The starting design was a 69-residue minibinder that lay with its first and third helices against an HPr family phosphocarrier protein from Eubacteriales.

Target sequence: MRTCKILLNTVTDVKEFVSLVSGCTYEVGLVSGRYSVNAKSIMGVFSLDLSKPVTLCAHFDDTDRLFAELRKFKVA

Starting binder sequence: GSEEEMMKNIIKWIRKNREALQEMVKKAGNKKMASLLKRLIEMIEKGSKDAEEFIKLFKEFFELFMKED

The two are predicted to dock like this:
């Protein structure tokens, strides 16, 4: 399992993120505080407060492409 | 409940991105998408508490939005 912290608060951020994770065959989750949601679910994503950074969790051995594409959303 | 919190989070996102959303809808020329965004904004401005309807409309809107280039 690999994680990173991302910020998804603009229209473009959310659209690009959902498109990216929808192409993944493995499970991708988002965690914010005590909430854990399916990142591929629009309603899951919007159940979180996207004005704050959230933690992405990917459950697969070969996630290098995903995390390279996530760089534009990463917080410091 | 959780639908009420989801509505609040969606409202926050729409308010922050209102101009960008309206511009993208206008450029897309999709009348259904424009109608849905208008209805969502109206519910926000009226202070509607019908989270079920709001979320249903937002889901329809966002699904169309994701299909736009």

Along binder helix 1, M6 and I10 rested on target M43, F46 and S47, while K12 formed a salt bridge with target D49. Binder W13 reached from target F46 across V14 and V11 to the loop bearing target N9 and T10. From helix 3, binder F58 and F62 covered target I42, M43 and F46, and binder F65 and M66 met target V11, K15 and V18.

All structures and outcomes here were computed, not measured. Each mutant was compared with the best design so far, called the reference. Below, residues belong to the binder unless marked as the target's.

As a result of W13→N + F65→Y, predicted affinity toward the target fell. The small asparagine hydrogen-bonded to the backbone of target F46 and L48 but gave up the tryptophan's contacts with target N9, T10, V11 and V14. Y65 kept the contacts of F65, so lost nonpolar coverage at position 13 seemed the likelier cause.

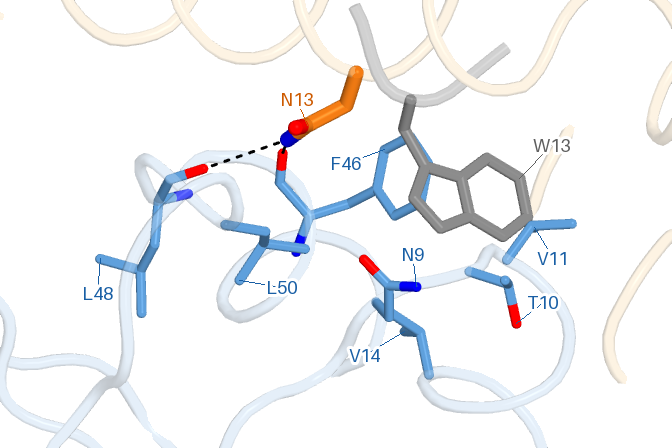
W13→N near target V11, V14 and F46, with the old side chain gray, the new one orange and target residues blue. Dashes in these pictures mark polar contacts in a single prediction; the text follows the consensus of the predictions, so the two can differ.

In the E5→R + W13→F mutant, the modelled interaction was strengthened. E5 had only grazed target Y35, whereas arginine lay against that ring and hydrogen-bonded to the backbone of target S47. F13 lacked the indole's hydrogen bond to target N9 but still covered target T10, V11, V14 and F46. Either mutation could have contributed, and both entered the reference.

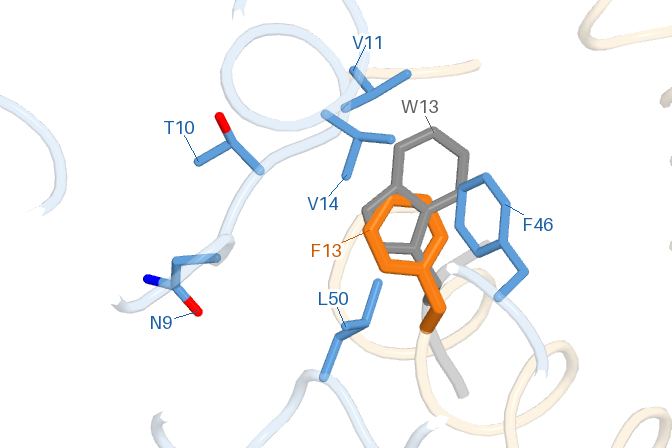
W13→F beside target T10, V11, V14 and F46.

The F58→L + F62→Y mutant was expected to bind far more weakly than the reference. L58 still touched target M43 but no longer reached target F46. Y62 shifted from target V11 and V14 toward M43. Both changes thinned the cover over the target's hydrophobic surface, and this pair could not separate their costs.

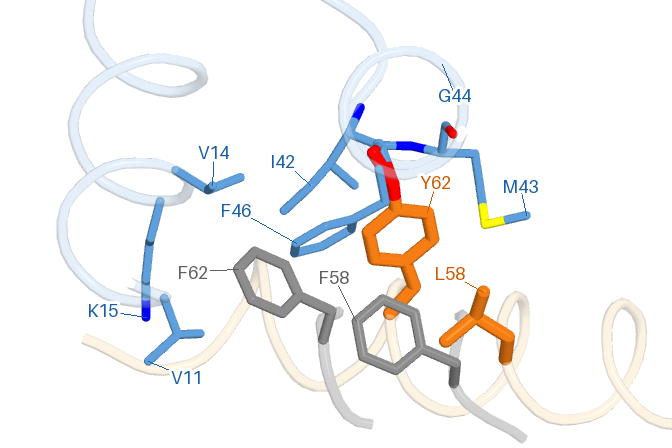
F58→L + F62→Y among target V11, V14, I42, M43 and F46.

The computed outcome of K16→N + N17→Q was a more stable complex. N16 hydrogen-bonded to the backbone of target N9, as N17 had done. Q17, longer by one methylene, instead rested on target T10 and bonded to the backbone of target V11. The two amides apparently matched this stretch of backbone better, and the mutant became the reference.

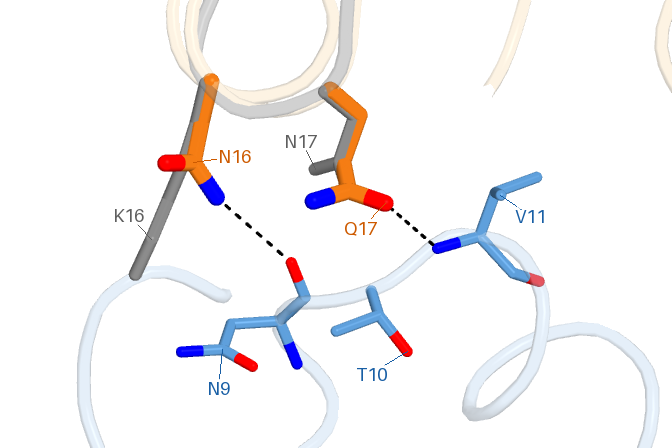
K16→N + N17→Q along target N9, T10 and V11.

The model suggested that I10→L + M66→Q greatly hindered recognition of the target. L10 kept the contact with target F46, but Q66 withdrew from target K15 and V18, retaining only I42. Elsewhere, F58 lost target M43. A polar amide was probably a poor substitute for methionine against valine and the aliphatic stem of lysine.

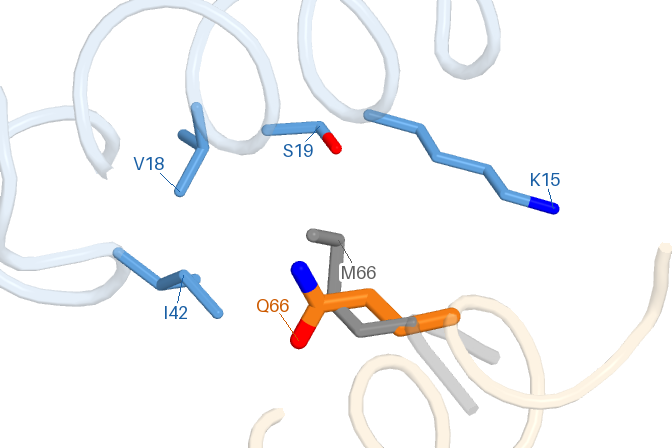
M66→Q near target K15, V18 and I42.

In the calculations, N16→L + E68→L appeared neutral, and the reference stood. L16 exchanged a hydrogen bond to target N9 for simple packing. Residue 68 bonded to target K15 through its own backbone, which leucine could supply as readily as glutamate.

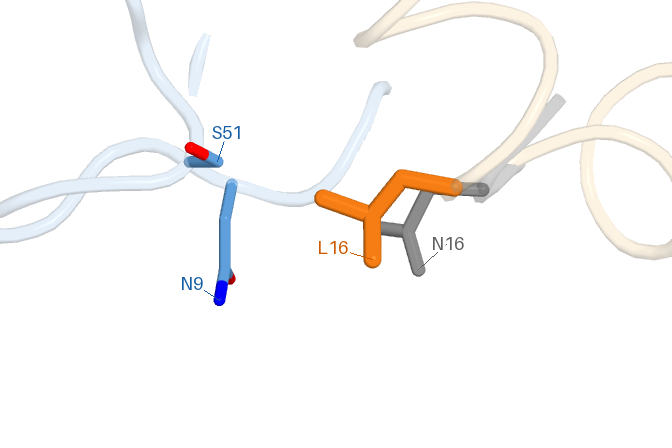
N16→L with target N9 and S51.

As a result of F65→L + M66→I, predicted affinity was neither gained nor lost. L65 only brushed target V11 and K15, while I66 lost target K15 but stayed on V18 and I42. Unlike glutamine, isoleucine kept a hydrocarbon against target V18, which may explain why it was tolerated. Neither mutation was retained.

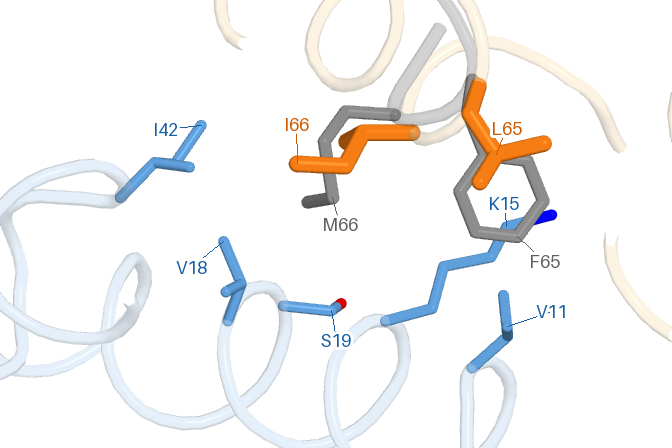
F65→L + M66→I facing target V11, K15, V18 and I42.

In the M24→W + F62→L mutant, the modelled interaction was preserved. Residue 24 moved from target V11 to K15. L62 left target V11 and V14 but held I42 and F46 and added M43. Position 62 thus seemed able to do without an aromatic ring, at least alongside W24. The reference stayed as it was.

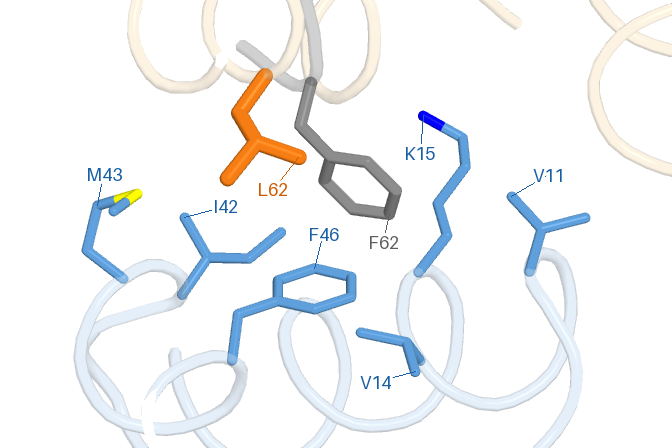
F62→L among target V11, V14, I42, M43 and F46.

The R5→N + F58→L mutant was predicted to show much weaker binding than the reference. N5 remained on target Y35 but lost arginine's hydrogen bond to the backbone of target S47, and L58 again fell short of target F46. Reduced reach at either position could have been responsible.

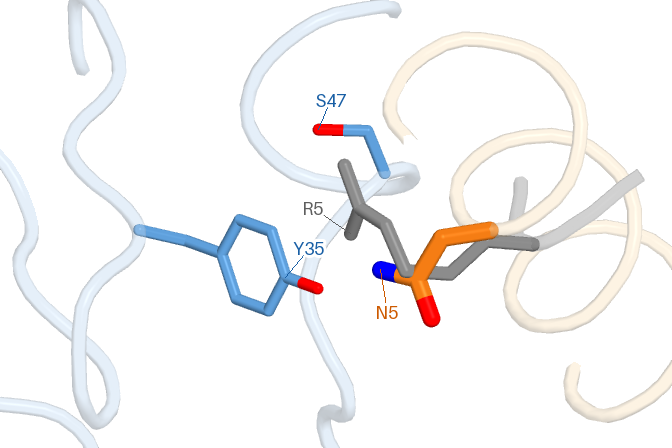
R5→N beside target Y35 and S47.

The predicted outcome of F13→Y + M24→T was a severely destabilized complex. Y13 hydrogen-bonded to the backbone of target T10 and V11, but its ring no longer lay on them or on target V14, and Q17 lost its own bond to target V11. The short T24 scarcely reached that valine. The added hydroxyl may have competed with Q17 while both mutations uncovered nonpolar surface.

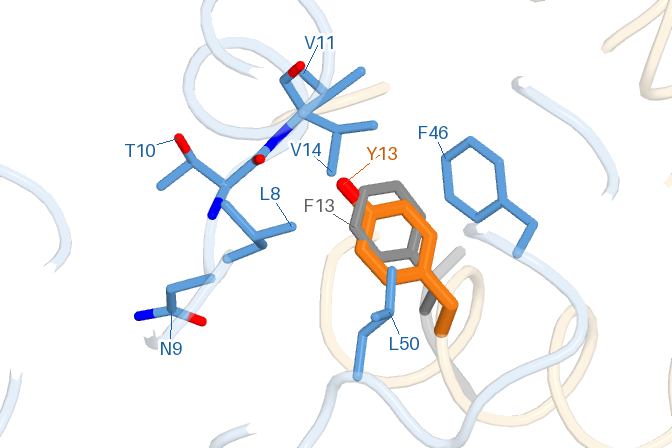
F13→Y near target T10, V11, V14, F46 and L50.

The model suggested that M24→I + I55→N enhanced recognition of the target. I24 sat on target V11 as methionine had, and residue 55 remained at the fringe of target M43. Elsewhere, M6 gained contact with target M43 and F13 with target L50. The mutated residues' own contacts did not explain the improvement. Both mutations were carried into the reference.

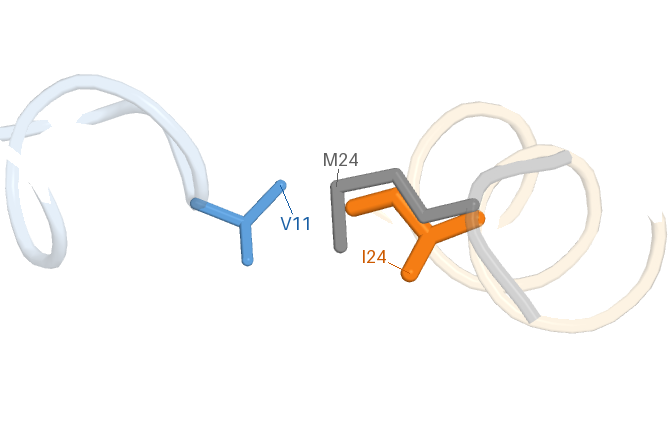
M24→I next to target V11.

By computation, I10→R + E68→S appeared to make no real difference and was not adopted. Arginine preserved the packing on target F46 and added hydrogen bonds to the backbone of target M43 and F46, while S68 kept its backbone bond to target K15. Losses elsewhere, including F62 on target V14, may have offset the new bonds.

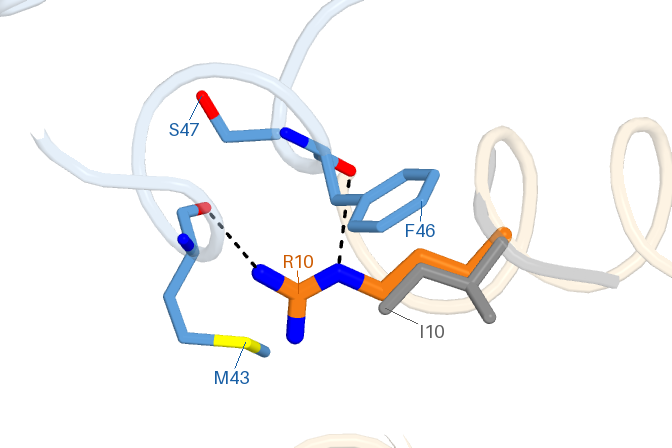
I10→R with target M43, F46 and S47.

As a result of F58→L + F65→L, predicted affinity dropped sharply. L58 lost target F46, and L65 drew back from target V11 and K15. Because F65→L had been tolerated alongside M66→I, suspicion fell on position 58. As in the earlier L58 mutants, residue 62 also moved from target V11 and V14 toward M43, hinting that F58 helped to position its neighbor.

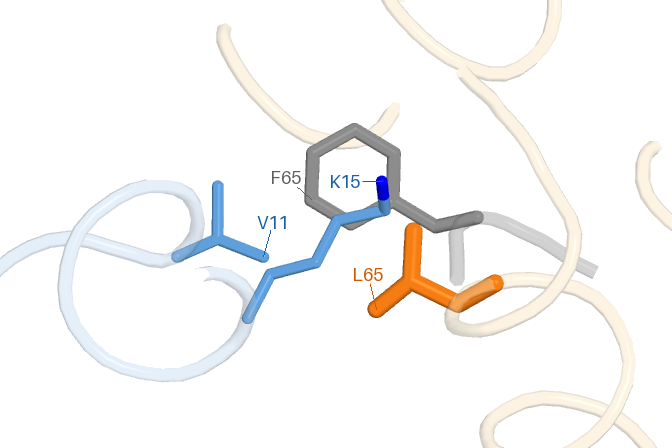
F65→L opposite target V11 and K15.

In the F65→D + M66→D mutant, the modelled interaction was greatly weakened. D65 formed a salt bridge with target K15 but abandoned target V11, and D66 lost target V18. Q17 also lost its hydrogen bond to target V11. The ion pair presumably could not repay the missing packing and the cost of drawing carboxylates out of water.

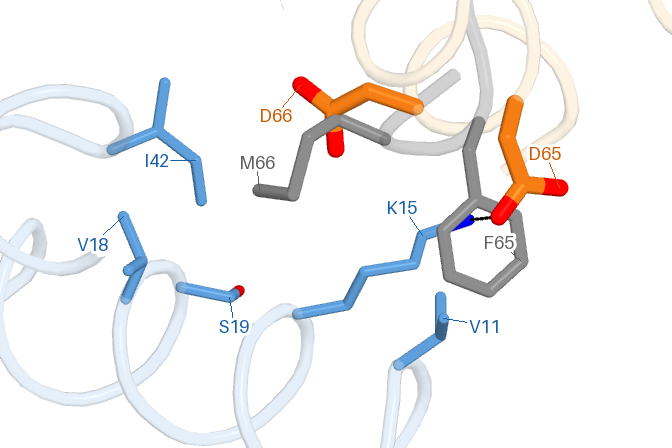
F65→D + M66→D near target V11, K15 and V18.

The N9→H + F65→I mutant was expected to bind on par with the reference, which was kept. Histidine reproduced the asparagine's hydrogen bond to the backbone of target S47 and its contacts with target L48 and D49. I65 retained the packing on target V11 and the backbone bond to target K15. Each replacement seemed to do most of the original's job.

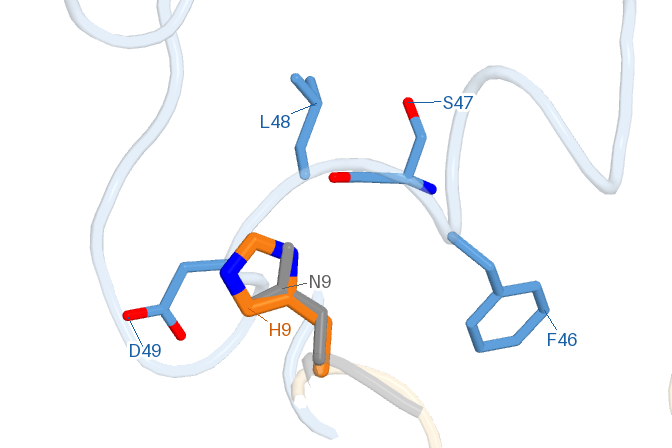
Binder N9→H alongside target S47, L48 and D49.

The computed outcome of F13→E + F65→D was a far less stable complex. The binder could not be placed reliably on the target, so no new contacts could be assigned. Both phenylalanines had covered target V11, and F13 had also reached target V14, F46 and L50. Charged groups were probably ill suited to so hydrophobic a surface.

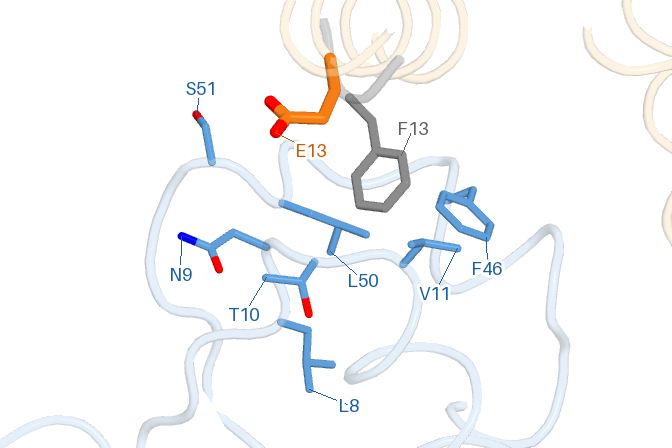
F13→E near target V11, F46 and L50, with the mutant superimposed on the reference pose.

The model suggested that M6→A + E63→D did not affect recognition of the target. A6 kept contact with target S47 but lost M43, and residue 63 hardly met target I42 in either form. The long methionine therefore seemed dispensable here, though the reference remained unchanged.

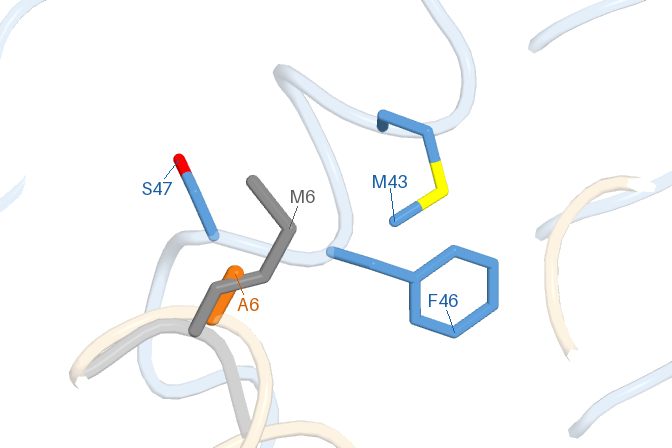
M6→A beside target M43, F46 and S47.

In the prediction, N9→E + F58→L appeared to compromise binding severely. E9 lost the hydrogen bond to target S47 and brought a negative charge close to target D49. L58 once more lost target F46. Charge repulsion plausibly added to the packing defect, although its share could not be isolated.

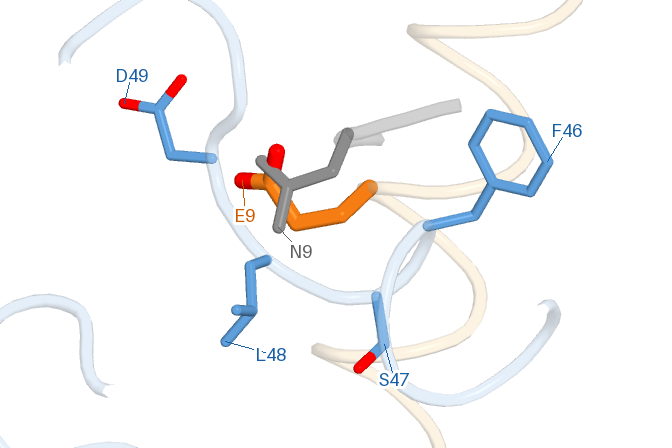
Binder N9→E near target S47, L48 and D49.

As a result of K12→R + F65→S, predicted affinity neither rose nor fell appreciably. Arginine maintained the salt bridge with target D49. S65 gave up the ring's packing on target V11 and K15 but added a hydrogen bond to that lysine, while Q17 settled onto target V11, perhaps in compensation. The pair was not carried forward.

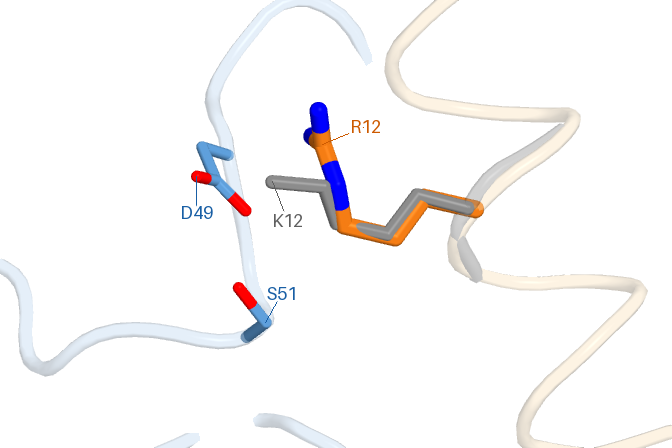
K12→R with target D49 and S51.

The best design overall combined E5→R + W13→F + K16→N + N17→Q + M24→I + I55→N. It was predicted to bind far better than the starting design, with a confidently modelled interface.

Final binder sequence: GSEERMMKNIIKFIRNQREALQEIVKKAGNKKMASLLKRLIEMIEKGSKDAEEFNKLFKEFFELFMKED

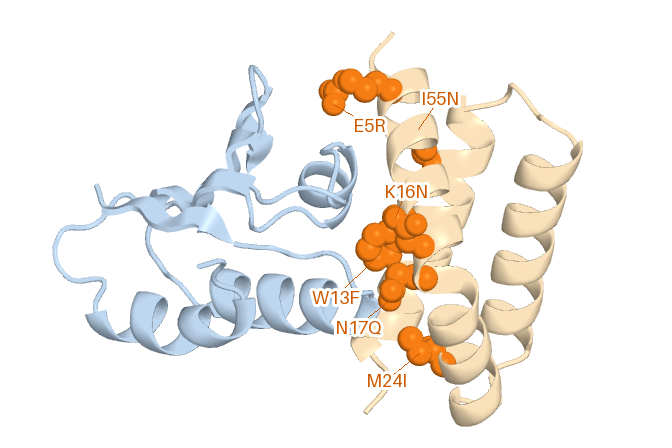
The final complex, with the target pale blue, the binder pale orange and the side chains that differ from the start as orange spheres.

The predictions favored a binder that covered the hydrophobic surface formed by target V11, V14, I42, M43 and F46. Phenylalanines at binder positions 13 and 58 appeared central: every mutant with a more polar N, Y or E at 13, or with leucine at 58, fared worse, although each also carried a second mutation. Nonpolar side chains at 24, 62 and 66 completed the cover, with more freedom of shape. Position 65 accepted leucine, isoleucine or serine in some pairings.

Around this core, the predictions favored polar groups able to reach the target backbone: arginine at 5 and asparagine or histidine at 9 for target S47, and amides at 16 and 17 near target N9 to V11. Either lysine or arginine at 12 complemented target D49. The changes to avoid were shortening residue 58, putting polar groups at 13 or 66, and placing carboxylates against the hydrophobic patch or beside target D49, even where a new hydrogen bond or salt bridge came in exchange.